Editing a minibinder against a RimJ/RimL acetyltransferase

The target is a RimJ/RimL family protein N-acetyltransferase from Lachnospiraceae.

Target sequence: MLIETDRLIIRDIALTDGETFIHMASDGSLNDIGFDKDSSSWMDDWIIEAQNLAREDNPRKSYLAYVIEDKRTGSTIGSVGCSYYEDLQKVGITYFIGADFRNNGYASEATKAYISYFFEHYDENEIIATIREDNVPSWKTIESVGFSFTEKKMYKDLNDANEELYRFYLAQRNQQI

Starting binder: MEALKFKSAEEMLEAYAKLSASEAVKKFEELLDAAETEEQRQMVLDARKEFLRLMFRSMKRKR

Here is the predicted structure of the unmutated complex.
Amino acid sequence: MLIETDRLIIRDIALTDGETFIHMASDGSLNDIGFDKDSSSWMDDWIIEAQNLAREDNPRKSYLAYVIEDKRTGSTIGSVGCSYYEDLQKVGITYFIGADFRNNGYASEATKAYISYFFEHYDENEIIATIREDNVPSWKTIESVGFSFTEKKMYKDLNDANEELYRFYLAQRNQQI
Amino acid sequence: MEALKFKSAEEMLEAYAKLSASEAVKKFEELLDAAETEEQRQMVLDARKEFLRLMFRSMKRKR
Repeated sequence: MLIETDRLIIRDIALTDGETFIHMASDGSLNDIGFDKDSSSWMDDWIIEAQNLAREDNPRKSYLAYVIEDKRTGSTIGSVGCSYYEDLQKVGITYFIGADFRNNGYASEATKAYISYFFEHYDENEIIATIREDNVPSWKTIESVGFSFTEKKMYKDLNDANEELYRFYLAQRNQQI
Repeated sequence: MEALKFKSAEEMLEAYAKLSASEAVKKFEELLDAAETEEQRQMVLDARKEFLRLMFRSMKRKR
């Protein structure tokens, strides 16, 4: 994987990225995605699995995860990729940005570039986004990229304790994004 | 098998289902320390691997 934007590089995750992800998680700002200050106990397992899945390069197997790197500094600032929603039989976009790097348009820039790659590289006609209603920054990012809102409904995502109110979004191949 | 309180990987996954990945790894390390046979050790390692696979899928679906 190598995608370049004006400010970013999207690349394969390396074991050396683990220290940065653990540091990002140390203030609790990544708890919602399951990263915390104790993630050092499994971070290598996650990176190795991500590397294996990236080699298989199948967006419908499990997930694909890549690093977002600041081109100027070489710093890891987040991740972008996709996940297969087996219950929905759909591929969904996934991303996060470290708290110190938010509000700079990086999520929009990375997501837009990855979607262009996704439709060029895979024989897929669409990609979805599923975002909690209360995660306003995230679904504003998805709208700014050009995803179309499809519905808002109660949904129990994988390992959710209870149903939550989610926004569902759609991007289609050959849609202008 | 009798030295561990669990008879199968499935029992471990059910018992730890509400834990975070970091919390669950701590529990699996305690079980590995308690394991007395290679069979018990392998059962705990298999459970840990499967638990983390499920958690990593879940992490990629959250925002």

Every structure and effect described here comes from computational prediction, and none has been measured.

The first mutant pairs S22N with L54Y, which presumably makes it a far weaker binder than the starting design, our initial baseline. In the binder's second helix, Asn22 keeps serine's hydrogen bonds to target Asp36 and Trp42. In the third, Tyr54 reaches target Leu158 and Asn159. However, binder Leu52 leaves target Trp42 and binder Arg48 loses a hydrogen bond to the backbone of target Ser41, which may outweigh the gains.

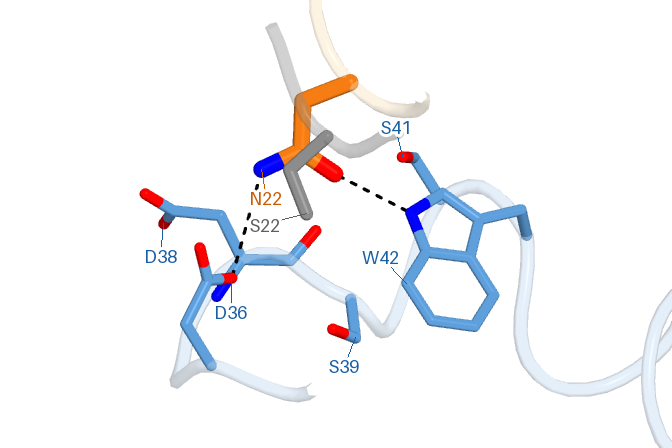
S22N near target Asp36, Asp38 and Trp42, with the old side chain in gray, the new one in orange and target residues in blue. Dashes in these pictures mark polar contacts in a single prediction; some don't hold up in repeat predictions, and the text doesn't count them.

When L54D, F56M, R61L and R63E are modeled together, the complex is destabilized. Binder Phe56 lay against target Trp42, Asp45, Trp46, Glu49 and Tyr63, and methionine keeps only Trp46 and Tyr63. The pose shifts, and Leu61 gives up arginine's salt bridges to target Asp87 and Asp157, settling near target Tyr95 where the binder's last residue used to be.

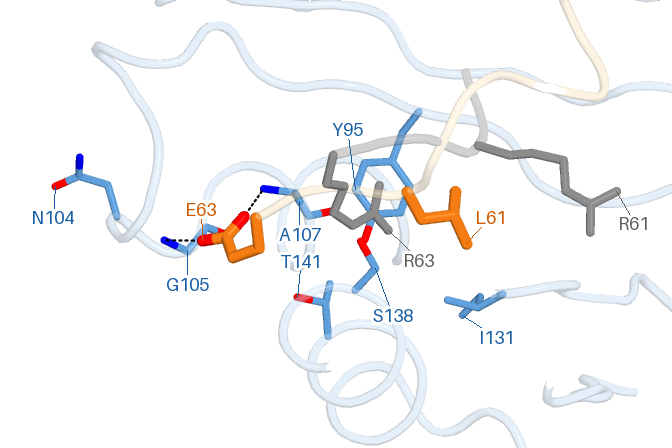
R63E and R61L near target Tyr95, Gly105, Ala107 and Ile131, with the old binder overlaid on the new pose.

The combination of F56L, K60N, R61Q and R63E is predicted to be very unfavorable for binding. Leu56 touches only target Phe35 and Trp46, while Asn60 loses lysine's hold on target Tyr63, Ala65 and Thr94. The binder shifts again, carrying Gln61 to target Tyr95 and Glu63 to target Arg102. Shortening several interface side chains at once may leave too little to hold it in place.

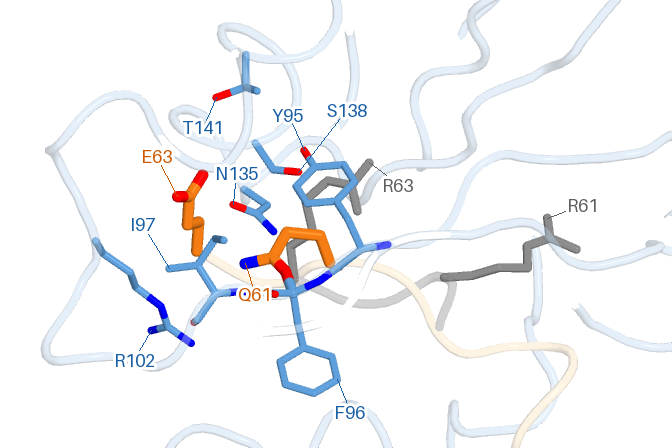
R61Q and R63E near target Tyr95, Phe96 and Arg102, with the old binder overlaid on the new pose.

L54D with R61M presumably leaves binding on par with the baseline, and neither edit is kept. Binder Leu54 only grazed target Leu158, so it has little to lose. Met61 abandons arginine's salt bridges, but nestles among target Ile33, Phe35, Trp46 and Phe96 and forms a backbone hydrogen bond with target Tyr95. Hydrophobic packing in one place seems to make up for charge pairing in another.

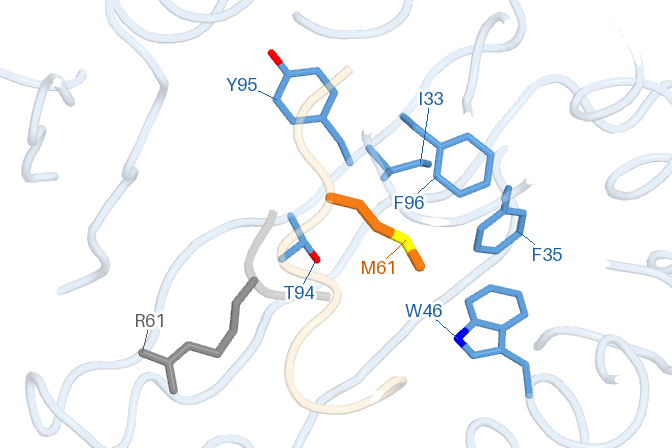
R61M among target Ile33, Phe35, Trp46 and Phe96, with the old binder overlaid on the new pose.

Modeling S58D, M59F, R61D and K62H greatly destabilizes the complex. The binder's Arg61 and Lys62 had paired with target Asp87, Asp157 and Asp160. In the shifted pose, Asp58 sits near target Asp157 and Asp61 near target Asp32, both like-charge pairings. Phe59 finds target aromatics and Asp61 reaches target Arg102, but the net swing toward negative charge probably suits this acidic surface poorly.

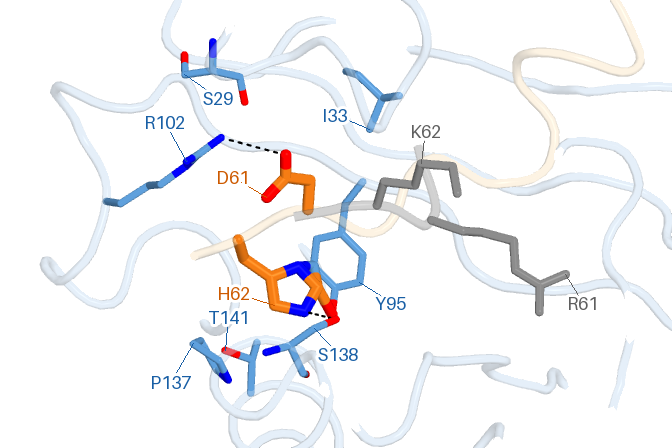
K62H and R61D near target Tyr95, Arg102 and Ser138, with the old binder overlaid on the new pose.

R48H with F56A is expected to be highly unfavorable for binding. The model cannot place this mutant reliably, so only the old contacts offer clues. Binder Arg48 formed a salt bridge with target Asp45, which the shorter, mostly neutral histidine is unlikely to reproduce. Alanine also removes the ring that covered target Trp42, Trp46 and Tyr63.

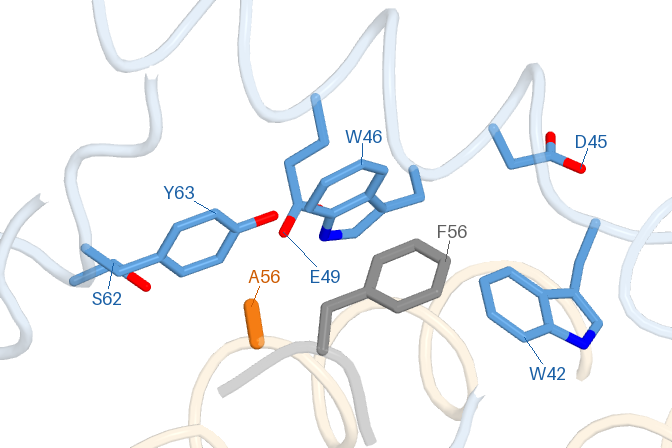
F56A beside target Trp42, Trp46 and Tyr63, with the mutant overlaid on the baseline pose.

For binding the target, A21Y with M59L is presumably far inferior to the baseline. Again, no trustworthy pose emerges. Binder Ala21 rested on target Trp42, where tyrosine may not fit. Binder Met59 lay along target Ile33, Gly34, Phe35 and Trp42, a surface that branched leucine may follow less easily. Either edit could be responsible.

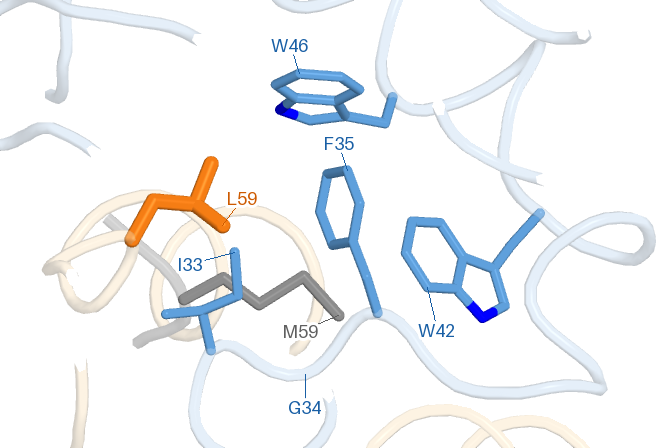
M59L beside target Ile33, Gly34, Phe35 and Trp42.

When S58K and R63Q are modeled, the complex is stabilized, and this mutant becomes the baseline. Lys58 loses serine's hydrogen bond to the backbone of target Leu158, but still packs against that residue and Asn159, and its charge may suit the acidic loop they belong to. Gln63 only brushes the target Thr94 and Tyr95 that arginine lay against. Binder Lys60 gains a hydrogen bond to the backbone of target Leu64. These contacts do not fully explain the improvement.

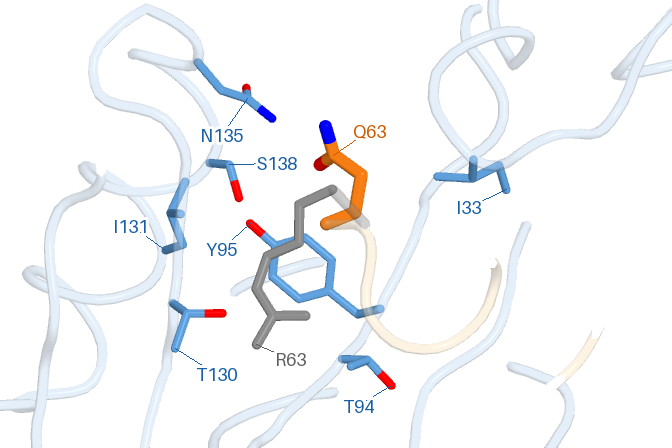
R63Q near target Thr94, Tyr95, Asn135 and Ser138.

Together, L52R, R53E, K60G and Q63V are predicted to be strongly unfavorable for binding, and the pose becomes uncertain. Arg52 puts a charge where leucine touched target Trp42, and Glu53 brings an acid to a position near target Glu49. Gly60 removes a side chain that packed on target Tyr63 and Ala65, and may also loosen the binder's helix.

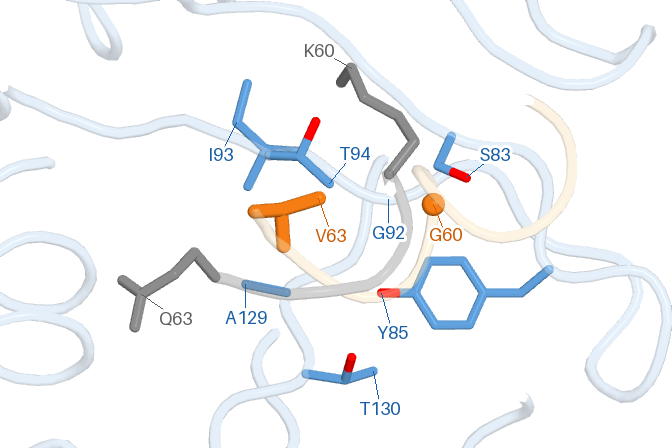
Q63V and K60G near target Ser83, Ile93 and Thr94, with the mutant overlaid on the baseline pose.

S20T, R41K, R57H and K60M presumably make the binder superior to the baseline, and all four are carried forward. Binder positions 20 and 41 have little or no target contact before or after. His57 trades arginine's salt bridge with target Glu86 for hydrogen bonds to the target's Ser83 and the backbone of its Ser62 and Tyr84. Met60 gives up lysine's side-chain hydrogen bonds and packs among target Phe35, Trp46 and Tyr63, a natural setting for a flexible, nonpolar residue. These two edits are the likeliest contributors, though neither is tested alone.

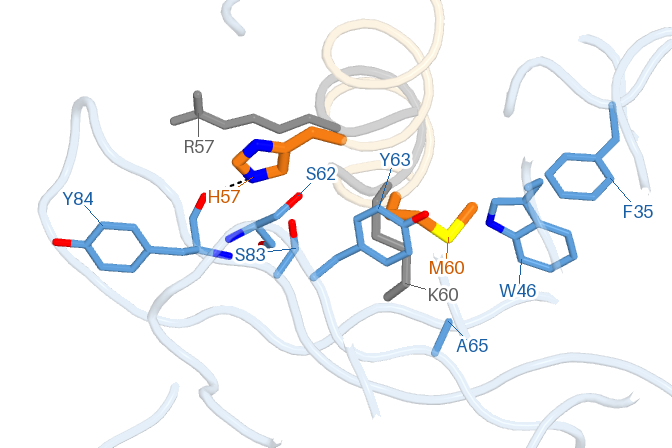
K60M and R57H near target Phe35, Trp46, Ser62, Tyr63, Ser83 and Tyr84.

With R48G and F56Y in the model, the complex is destabilized. Tyr56 keeps phenylalanine's packing and adds a hydrogen bond to target Asp45. Gly48, however, loses the salt bridge to that same aspartate, and binder Leu52 lifts away from it and from target Trp42. The cost may therefore lie more with the glycine, a poor helix former, than with the tyrosine.

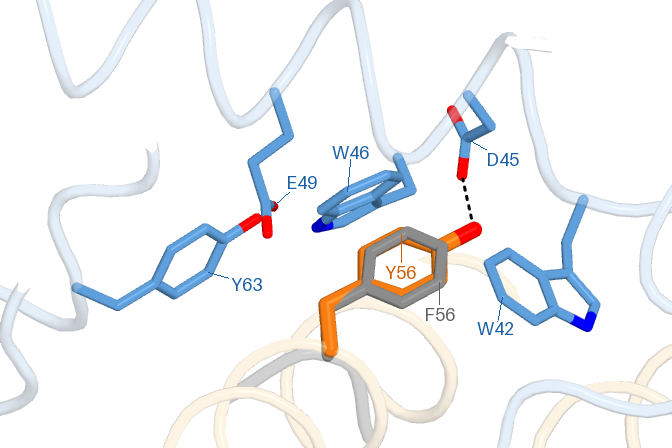
F56Y beside target Trp42, Asp45, Trp46 and Tyr63.

L52Q with R61W is computed to be very unfavorable for binding. Gln52 hydrogen-bonds to target Asp45 but no longer covers target Trp42, and binder Arg48 loses its salt bridge. Trp61 stays against target Tyr85 and Leu158, yet cannot pair with target Asp87 and Asp157 as arginine did. Unlike Met61 earlier, it finds no new hydrophobic pocket that might compensate.

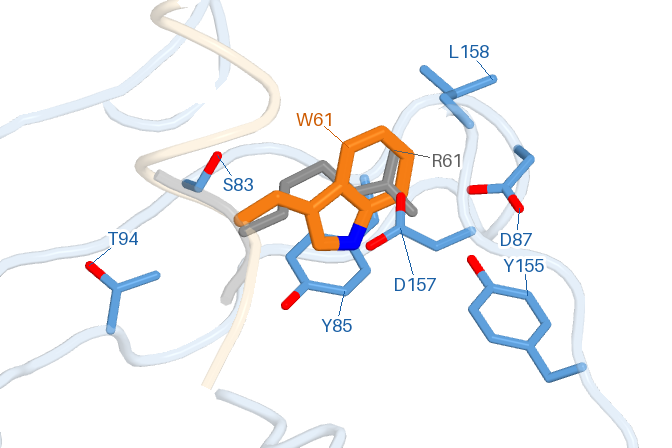
R61W near target Tyr85, Asp87, Asp157 and Leu158.

K58G, M59K, K62Y and Q63V presumably leave the binder far weaker than the baseline. Gly58 loses most of its contact with target Asn159. Lys59 keeps much of methionine's packing, but sets a charge beside target Phe35 and Trp42. In the binder's tail, Tyr62 drops the salt bridge to target Asp160, and Val63 lacks the hydrogen bonds that Gln63 makes to target Ile93 and Asn135 in this baseline.

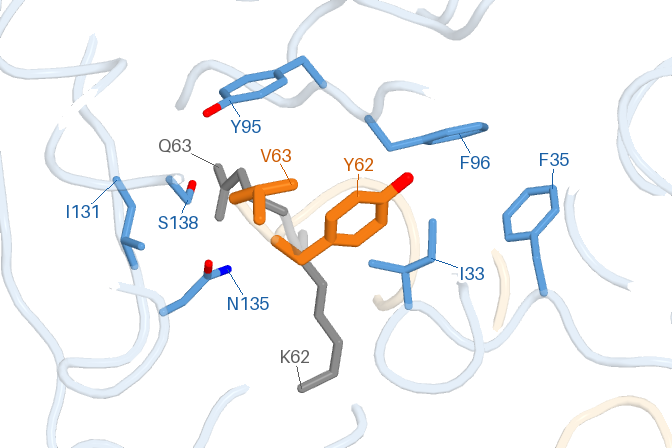
Q63V and K62Y near target Ile33, Tyr95 and Asn135.

Modeled together, S22Q and K58R sharply destabilize the complex. Gln22 bonds to target Asp38 but loses serine's hydrogen bonds to target Asp36 and Trp42, while binder Ala21 and Val25 both come off that tryptophan. The longer side chain may push the second helix away. Arg58 still packs on target Asn159, though without the backbone hydrogen bond seen with lysine.

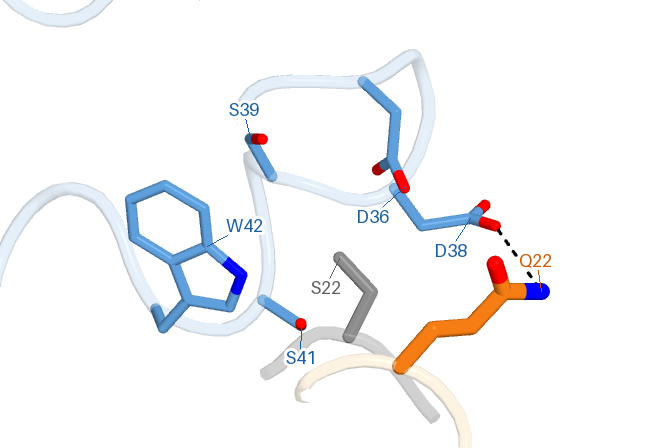
S22Q near target Asp36, Asp38 and Trp42.

The set A21I, R48V, L52M and Q63L is predicted to be highly unfavorable for binding. Ile21 and Met52 both still touch target Trp42, but Val48 cannot form the salt bridge to target Asp45, and Met52 loses contact with that residue too. Leu63 packs against target Thr94, Tyr95 and Ile131 while giving up the hydrogen bond to target Ile93. The added hydrophobic contact apparently does not repay these losses.

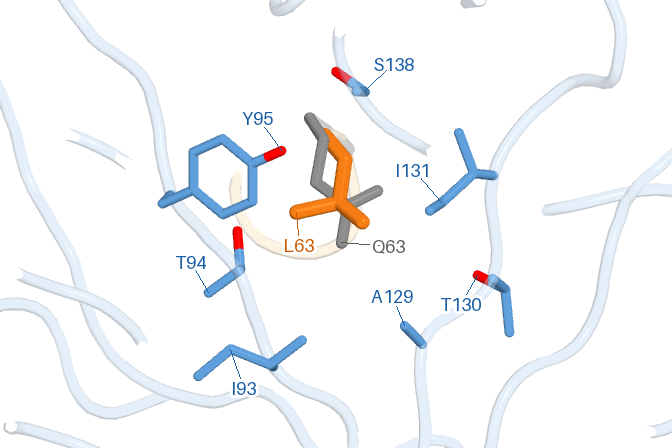
Q63L near target Ile93, Thr94, Tyr95 and Ile131.

In terms of binding, R48L, K58R, M59D and R61I are presumably far inferior to the baseline. Leu48 and Ile61 forfeit salt bridges to target Asp45, Asp87 and Asp157, and Asp59 leaves the aromatic surface that methionine covered. The pose shifts, bringing Arg58 close to the like charge of target Arg132 and pulling binder His57 off target Ser62.

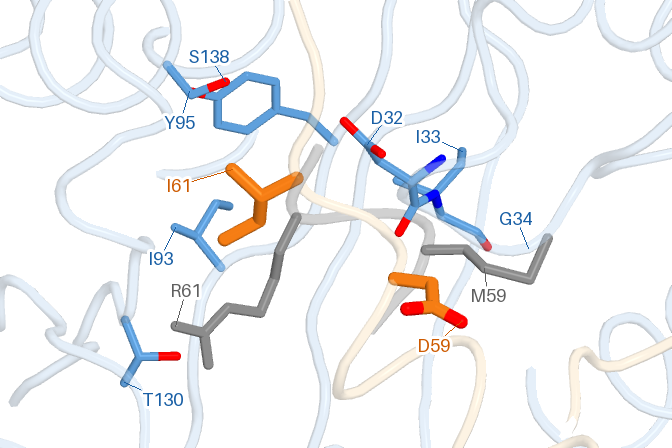
R61I and M59D near target Asp32, Ile33 and Tyr95, with the old binder overlaid on the new pose.

When F56H and M59R are modeled, the complex is greatly destabilized and no dependable pose remains. Both original side chains touched target Trp42, with Phe56 also covering target Trp46 and Tyr63, and Met59 target Phe35. A smaller polar ring and a charged chain are probably poor substitutes on this aromatic patch.

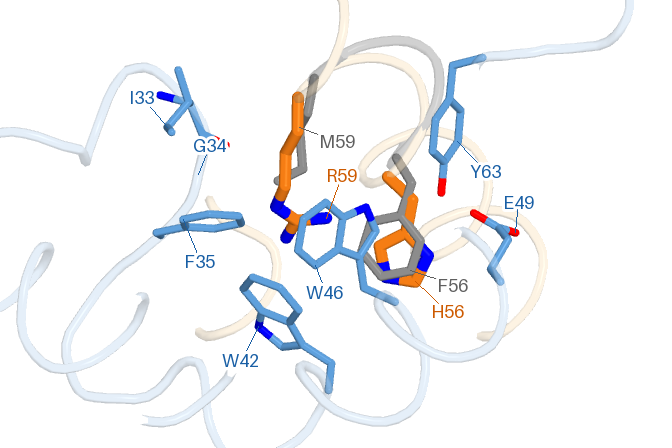
M59R and F56H near target Phe35, Trp42, Trp46 and Tyr63.

The best design overall carries S20T, R41K, R57H, S58K, K60M and R63Q. It is predicted to bind far better than the starting design, and its interface is modeled with confidence.

Final binder: MEALKFKSAEEMLEAYAKLTASEAVKKFEELLDAAETEEQKQMVLDARKEFLRLMFHKMMRKQ

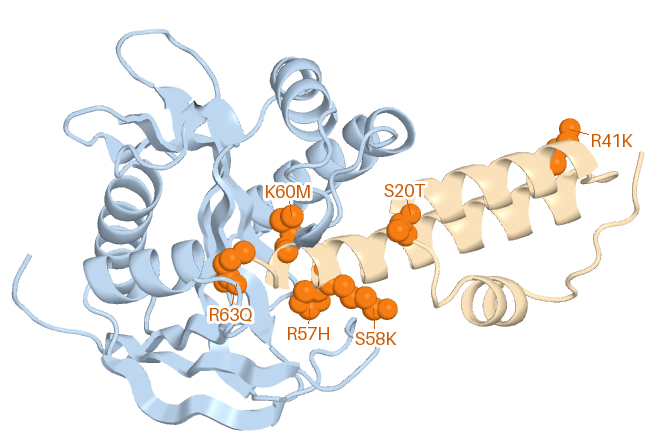
The final complex, with the target in pale blue, the binder in pale orange and side chains that differ from the start as orange spheres.

For this target, the predictions favor hydrophobic cover over its Phe35, Trp42, Trp46 and Tyr63. The binder supplies this with an aromatic ring at 56, flexible methionines at 59 and 60, and Leu52, Val25 and Ala21 against the target's Trp42. Alongside them, a small hydrogen-bonding serine is preferred at binder position 22.

Around that patch, the predictions favor positive charges facing the target's acids: binder Arg48 for Asp45, Arg61 for Asp87 and Asp157, and Lys62 for Asp160. Methionine at 61 appears tolerable when it can reach the aromatic pocket. Binder His57 and Gln63 add hydrogen bonds to the target's backbone, and lysine is the preferred residue at 58, where arginine appears only in weaker mutants.

The changes to avoid are larger residues at binder positions 21 and 22, smaller or polar ones at 52 and 56, a charge at 59, loss of Arg48, and acids from 58 to the end of the chain. Because every mutant combines edits, these preferences are inferences from predicted patterns, and no single edit's effect is established.